Mutating a nanobody against a phosphoribosyl isomerase

An arginine projecting from a helix, with a glutamate one turn away, is the most distinctive residue of this site on 1-(5-phosphoribosyl)-5-[(5-phosphoribosylamino)methylideneamino] imidazole-4-carboxamide isomerase from Pseudomonadota. The binder is a 114-residue nanobody, numbered sequentially rather than by an antibody scheme. All structures and outcomes here are computed predictions, untested by experiment.

Target sequence: MRLFQGDFDRQTIYGKDPVALAGSYQTMGFSNLHIVDLDGARSGQQENQAIIRSIIDSSELAVQVGGGIRSAQQLESWLDAGVARVVIGSLAIIRPRLVSEWLVSYGPEKIVLALDVTLDETGTPQLATHGWTRPGNITLWQCIDTYLDVGLQHVLCTDISRDGAMTGPNIELYAQLIGKYPQIQLQASGGVRDINDLKALDRIGLPAAISGRALLDGKIDSTELTTFLPAA

Starting nanobody: QVQLVESGGGLVQVGGSLRLSCVVSGSVSISAYIGWYRQAPGKRREMVADIFRFGGAEYAGSVKGRFTISRDNAKKTSYLQMNNVKPEDTGVYYCRLLSRGIYWGQGTQVTVSS

Here is the predicted structure of the unmutated complex.
């Protein structure tokens, strides 16, 4: 299982030295940065891209970025900045034909679908629509099946009922995803409390996990992460 | 090799009906989306209708309620039923398949006469 650095956010980008911080994560053994929450600053998108380009040019890190991407121009701008992948969230639910065209046109290896779910009363993962009122629920399974037809490779799945809830990751959900979609490069996010949760995710054969609050809060130190990071 | 072959175009009178067919052949299944686009002389190609593999059709506002898209996955065929046609429906109609690639047919002419 690969561990992505997921604590690199908008406040970090505008911090004292984001390039040096990214270099320190590479020295720890991270090979991937997961950078989201870049939405909301109209004047800041070009500045964000310049900072991300500086990180890419000064390191061996693969960077994936997301937040507010709604047009092909925005997606192309990030790819031109040298990001490894662009993370698409609610647009994948709202405009599935457009996102399907992007997977084909830009390559499925360049796009991550970030699919937030909640479990219903029968345990079925339902997609969260983030302020869209949509009659009838769309399940995680229906969404992934749709995109497999156009070559979907990368899925980031978050059980939003467990995000920040200190109850651990949804191991059963991720095990079902791995069993049902072995061709998908699955990234898990949310609910990691300690190293034992990372070990549980690794035991089920998960390809990747996003490190969150637990690393930042010191609950998992760098010596505990050695198993999940390549030797420097 | 993937081929899309449209048929059923021709001359139709205002208020009339016409049915277009698109047959997909080759190593690709009719998977994610199959749809119909049209191009009038001097204009950009525009989406007319599109249908997902398990149903769920989308229509341009100008044809909603008049045109119906359907698909037969076993025959690898899409149909566009054009009812109550108008002069602005005149153009070349192209079939498009969205799967692991984007594939286009060569087009079929529809001419609406008064």
């Amino acid at each position: 299982m690969r561990l992505f650095q997921g604590d690199f956010d908008r406040q970090t980008i505008y911090g004292k030295d984001p390039v040096a911080l990214a270099g320190s994560y590479q020295t720890m053994g991270f090979s991937n940065l997961h950078i989201v929450d870049l939405d909301g600053a109209r004047s800041g998108q070009q500045e964000n891209q310049a900072i991300i380009r500086s990180i890419i040019d000064s390191s061996e890190l693969a960077v994936q970025v997301g937040g507010g991407i709604r047009s092909a121009q925005q997606l192309e701008s990030w790819l031109d900045a040298g990001v490894a992948r662009v993370v698409i969230g609610s647009l994948a639910i709202i405009r599935p034909r457009l996102v399907s065209e992007w997977l084909v046109s830009y390559g499925p290896e360049k796009i991550v679908l970030a699919l937030d779910v909640t479990l219903d009363e029968t345990g079925t993962p339902q997609l969260a629509t983030h302020g869209w009122t949509r009659p009838g629920n769309i399940t995680l399974w229906q969404c992934i099946d749709t995109y497999l037809d156009v070559g979907l490779q990368h899925v980031l799945c978050t059980d939003i009922s467990r995000d920040g809830a200190m109850t651990g990751p949804n191991i059963e959900l991720y095990a079902q995803l791995i069993g049902k979609y072995p061709q998908i490069q699955l990234q898990a996010s949310g609910g990691v409390r300690d190293i034992n949760d990372l070990k549980a995710l690794d035991r089920i054969g998960l390809p990747a996990a996003i490190s969150g609050r637990a690393l930042l809060d010191g609950k998992i130190d760098s010596t505990e992460l050695t198993t999940f990071l390549p030797a420097a | 090799q993937v081929q899309l072959v449209e048929s059923g175009g021709g001359l139709v009178q205002v208020g009339g009906s016409l049915r277009l067919s698109c047959v997909v052949s080759g190593s690709v299944s009719i998977s994610a989306y199959i749809g119909w686009y049209r191009q009038a002389p001097g204009k950009r190609r525009e989406m007319v209708a599109d249908i997902f593999r398990f149903g769920g059709a989308e229509y341009a506002g100008s044809v909603k309620g008049r045109f119906t898209i359907s698909r037969d996955n076993a025959k690898k065929t899409s149909y566009l039923q054009m009812n109550n046609v108008k002069p602005e429906d005149t153009g070349v109609y192209y079939c498009r398949l969205l799967s692991r690639g984007i594939y286009w047919g060569q087009g079929t002419q529809v001419t609406v006469s008064s």

That arginine, target R97, is surrounded by binder Y33, Y37, D50 and E58. Binder R96 pairs with target E101, and binder L98 and I102 cover target V104. A second target helix presents T146 and D149 to CDR2. Each round mutates the current lead, initially the starting nanobody.

Round 1 makes R53K in CDR2, and predicted affinity rises sharply. Both side chains form a salt bridge with target D149, so the contacts do not explain the gain, though lysine's smaller charged group may fit better. This variant becomes the current lead.

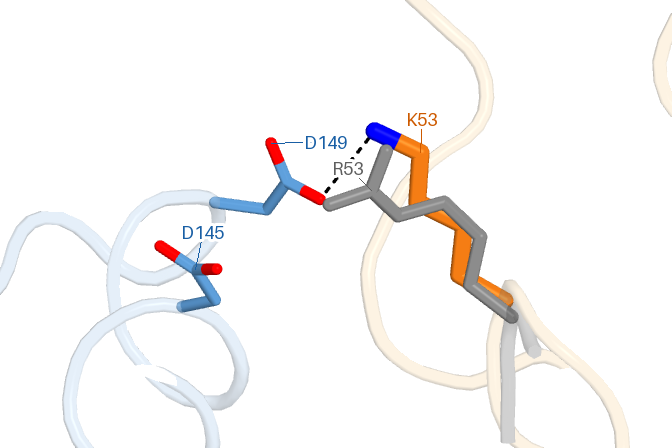
R53K, with the old side chain gray, the new one orange, and target D145 and D149 blue. These views use one predicted model apiece and draw its polar contacts as dashes; the text counts only contacts that most of the models share.

In round 2, A32R in CDR1 is predicted to impair binding severely. The alanine only grazes target D149 and V150, and with arginine the nanobody cannot be placed reliably. There may be too little room for a long side chain, despite the nearby acid.

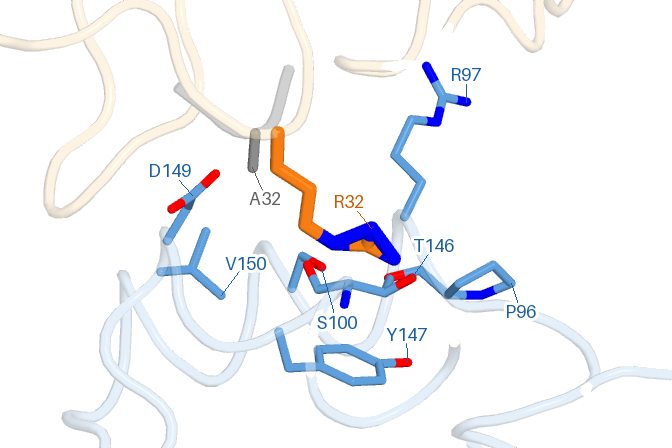
A32R near target T146, D149 and V150.

Round 3 tries L98Y in CDR3, and the predicted effect is strongly negative. The leucine rests against target S100, E101 and V104. The variant has no dependable modelled position, so crowding of this helix by the larger ring is only a possible explanation.

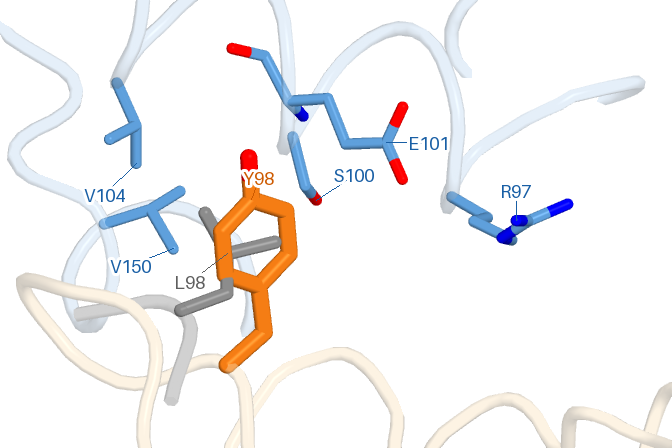
L98Y beside target S100, E101 and V104.

Round 4 combines R96I and L98V in CDR3, and predicted affinity falls steeply. Isoleucine cannot supply the arginine's salt bridge to target E101, and valine has less reach than leucine toward target V104. Either could matter, and the new complex is too uncertain to interpret.

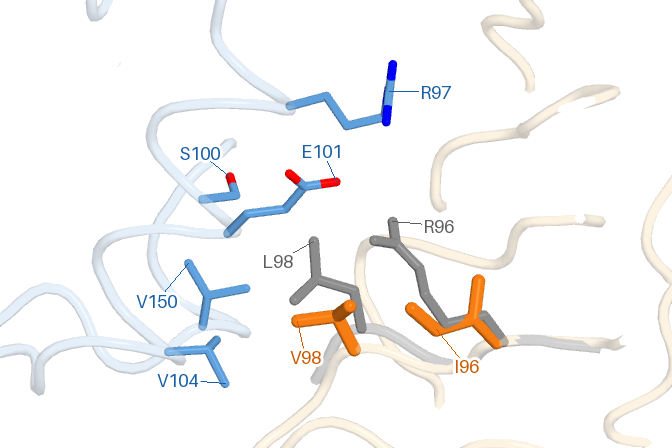
R96I and L98V laid onto the earlier design's pose, with target R97, E101 and V104.

In round 5, F52D in CDR2 and S99G in CDR3 leave predicted binding about the same. Binder position 52 trades contact with target T146 for a glancing approach to R134, while position 99 stays peripheral. Binder K53 gains a hydrogen bond to the backbone of target D145 as binder S31 leaves target D149, so gains and losses may cancel. Neither mutation is kept.

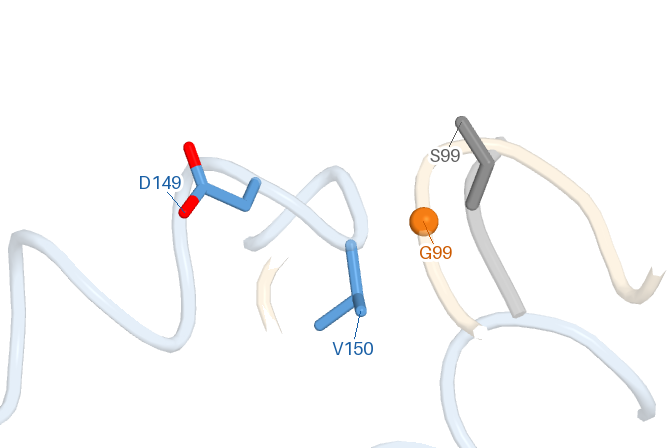
S99G near target D149 and V150.

Round 6 pairs A32G with K53R and is predicted to weaken binding greatly. The glycine backbone forms a hydrogen bond to target D149, and the arginine retains the salt bridge there. These contacts look harmless, but K53R undoes round 1, which makes it the likelier cause.

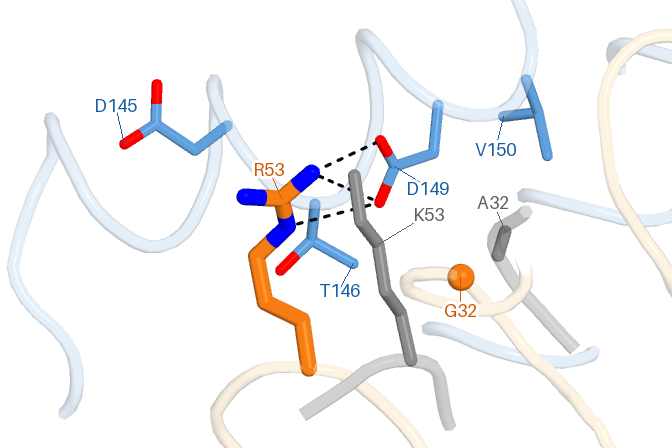
A32G and K53R with target D145, T146, D149 and V150.

Round 7 brings A32I together with F52Y and E58V in CDR2, and predicted affinity drops a long way. No trustworthy arrangement of the complex emerges. Valine cannot make the glutamate's salt bridge to target R97, and the other mutations add bulk near target T146 and D149, but their effects cannot be separated.

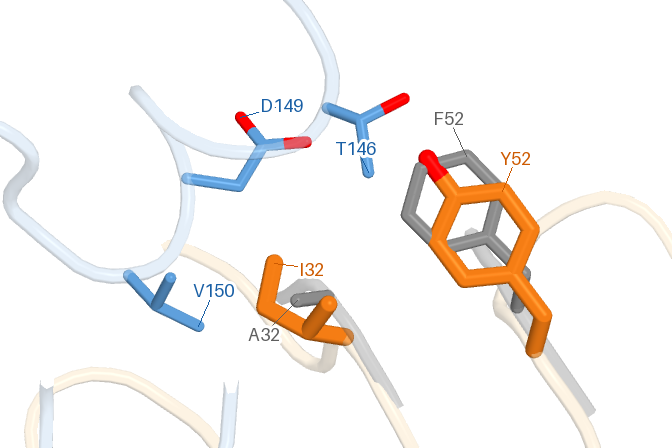
A32I and F52Y near target T146, D149 and V150.

For D50E in CDR2, round 8, the predicted effect is heavily negative. The aspartate simply lies against target R97 in the current lead, whereas the glutamate forms a salt bridge with it. Other contacts rearrange, with binder S31 and F52 leaving target D149 and T146 respectively. The longer acid may gain its charge pair by shifting the rest of the interface.

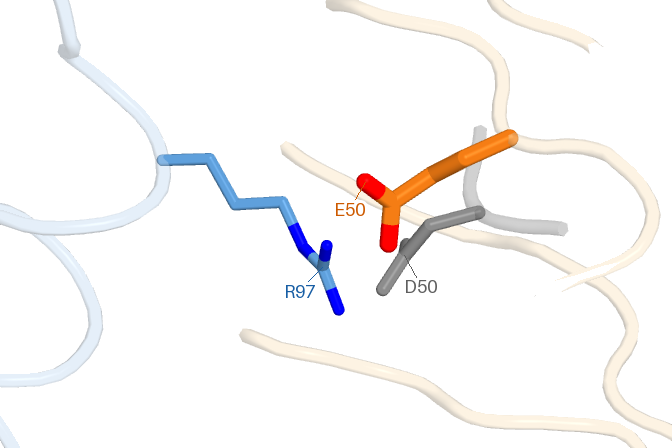
D50E beside target R97.

Round 9 tests Y33E in CDR1, which is predicted to weaken binding drastically. The tyrosine lies along target R97 and S100, and the variant's placement is uncertain. An opposite charge seems a poor substitute for a ring that can cover the arginine.

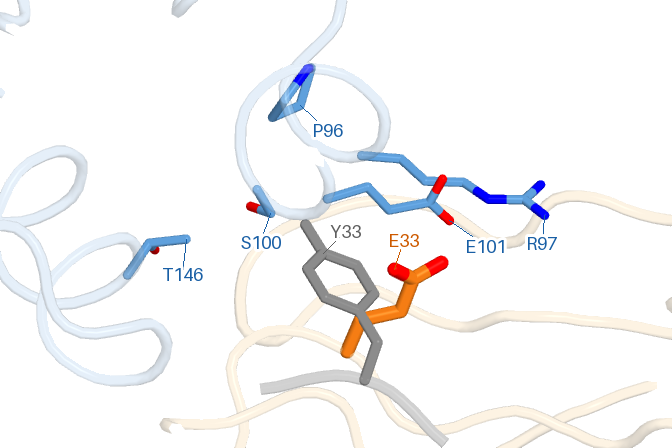
Y33E with target R97, S100 and E101.

In round 10, F52D with G101A in CDR3 is predicted to improve binding. Binder position 52 gives up target T146 and finds no stable partner, while the alanine, like the glycine, just brushes target V104. Binder K53 now meets target T146 and binder F54 reaches target Q142, suggesting that CDR2 settles differently. Neither mutation is tested alone, and both join K53 in the current lead.

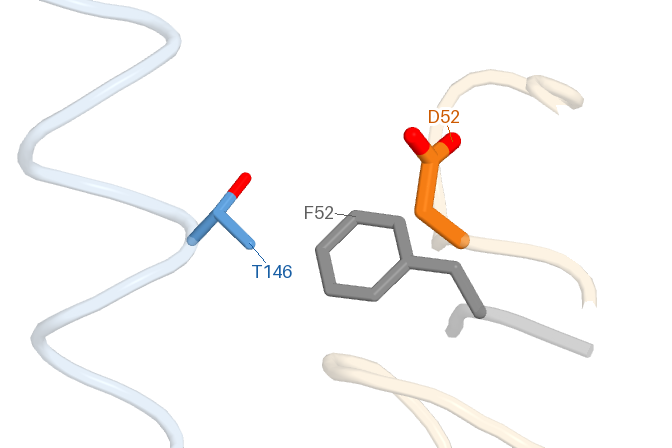
F52D beside target T146.

Round 11 makes R96Y in CDR3, and predicted affinity falls sharply. Tyrosine replaces a close approach of like charges with a hydrogen bond to target R97. However, the salt bridge to target E101 disappears, as does the one from binder E58 to target R97. Those charge pairs appear to outweigh the repulsion.

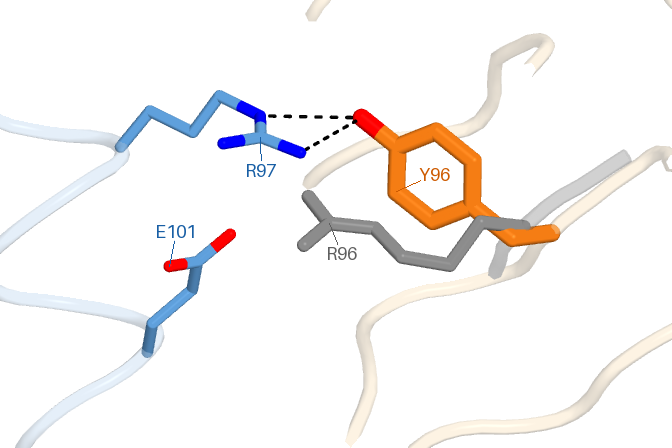
R96Y with target R97 and E101.

Round 12 introduces I30G in CDR1 with F54Y and G56F in CDR2, and the set is predicted to strengthen binding. The tyrosine keeps the ring contact with target Q142 and adds contact and a hydrogen bond with D145. The phenylalanine reaches target I138, a hydrophobic loop residue that glycine left unused. Binder G30 is marginal, but the neighbouring S31 backbone gains a hydrogen bond to target D149. The credit cannot be divided here, and all three enter the current lead.

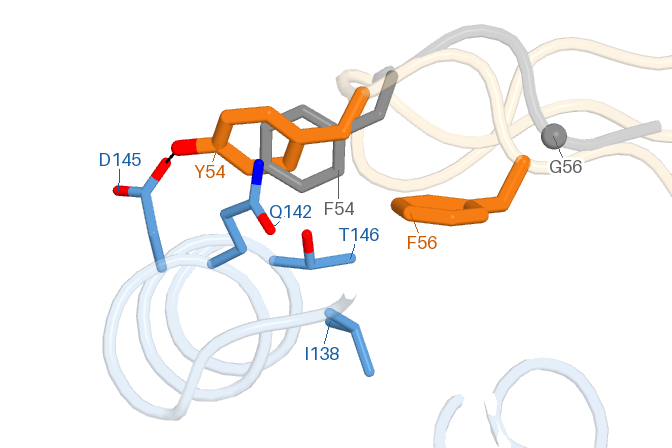
F54Y and G56F with target I138, Q142, D145 and T146.

In round 13, Y54A is predicted to impair binding. Alanine loses the tyrosine's hold on target Q142 and D145, and binder K53 slips off target T146. This single mutation supports a contribution from the tyrosine, without distinguishing its ring from its hydroxyl.

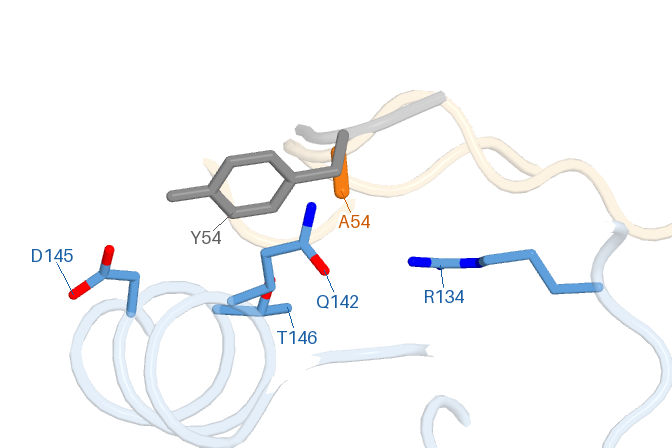
Y54A near target Q142, D145 and T146.

Round 14 combines S29K and Y33M in CDR1 with S99L in CDR3, and the predicted effect is strongly negative. Binder positions 29 and 99 remain at the fringe. Methionine touches target P96 and R97 but lacks the tyrosine's hydrogen bond to the R97 backbone. Loss of the tyrosine is a plausible cause, consistent with round 9, though it is not isolated.

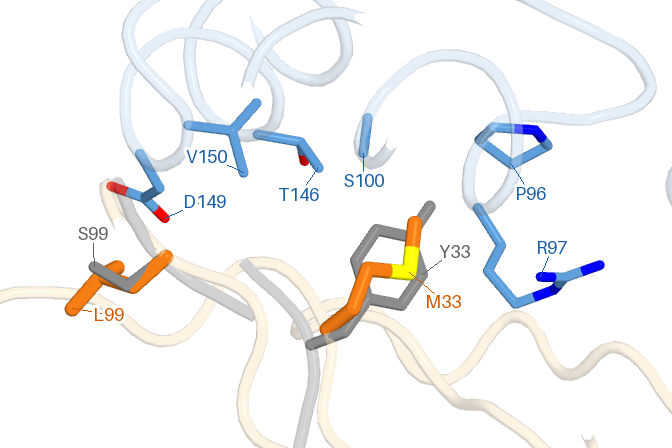
Y33M and S99L with target P96, R97, D149 and V150.

With K53G and E58R in CDR2, round 15, predicted affinity plunges. Glycine abandons target T146 and the salt bridge to D149, while the new arginine puts a positive charge beside target R97 where an acid paired with it. Binder Y33 and Y37 also lose their hydrogen bonds to that residue. Both mutations may contribute.

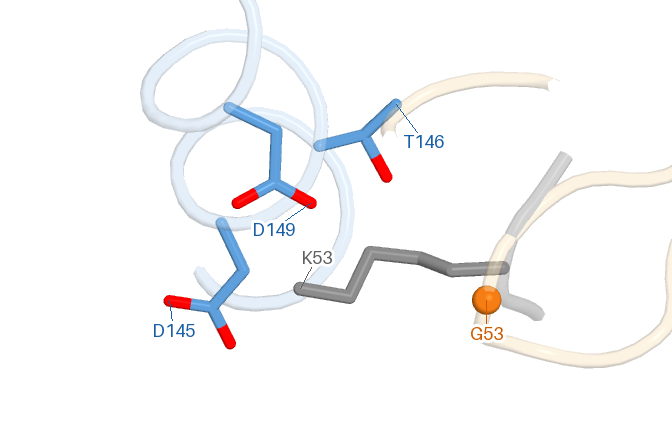
K53G near target D145, T146 and D149.

Round 16 makes S29D in CDR1 with L98K and A101L in CDR3, and is predicted to impair binding severely. The variant cannot be positioned with confidence. The replaced serine and alanine hardly meet the target, so suspicion falls on putting a charge where leucine covered target V104 and V150, although the other mutations may play a part.

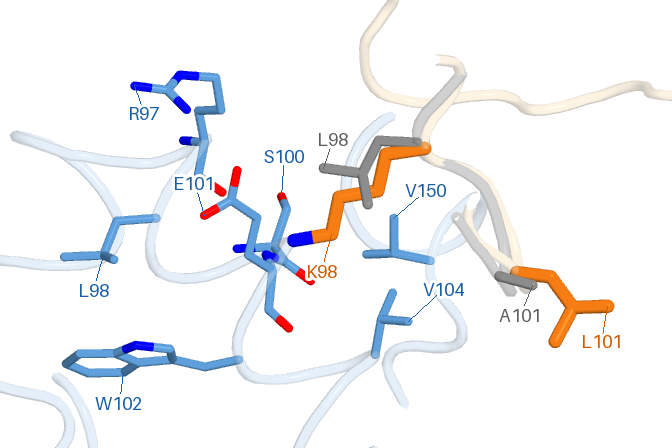
L98K and A101L laid onto the earlier design's pose, with target S100, E101, V104 and V150.

The best design is the round 12 lead, carrying I30G, F52D, R53K, F54Y, G56F and G101A. Its predicted binding is far better than that of the start, and its interface is modelled with confidence.

Final sequence: QVQLVESGGGLVQVGGSLRLSCVVSGSVSGSAYIGWYRQAPGKRREMVADIDKYGFAEYAGSVKGRFTISRDNAKKTSYLQMNNVKPEDTGVYYCRLLSRAIYWGQGTQVTVSS

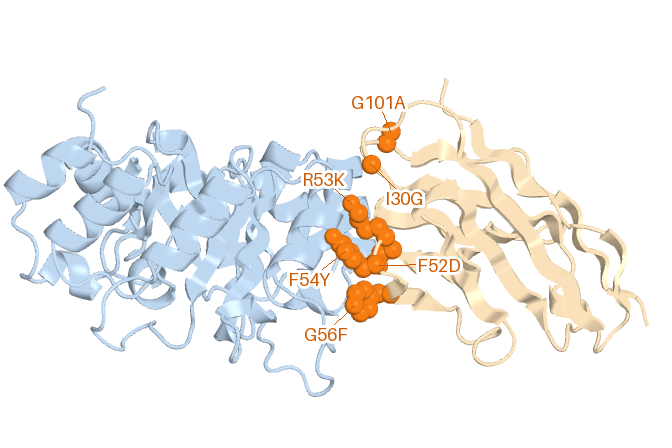
The final complex, with the target pale blue, the binder pale orange and side chains that differ from the start as orange spheres.

The predictions favor a binder that surrounds target R97 with tyrosines at 33 and 37, a short aspartate at 50 and a glutamate at 58. Along the same helix, they favor arginine at binder 96 for target E101 and leucine at binder 98 against target V104. On the second helix, target D149 is better served by lysine than arginine at binder 53, and target Q142 and D145 suit tyrosine at binder 54. Phenylalanine at binder 56 may help by covering target I138.

The predictions disfavor bulk at binder 32, an aromatic ring at 98, and replacement of Y33 or R96. They also argue against adding a salt bridge or hydrogen bond to target R97 at the expense of established contacts across the site.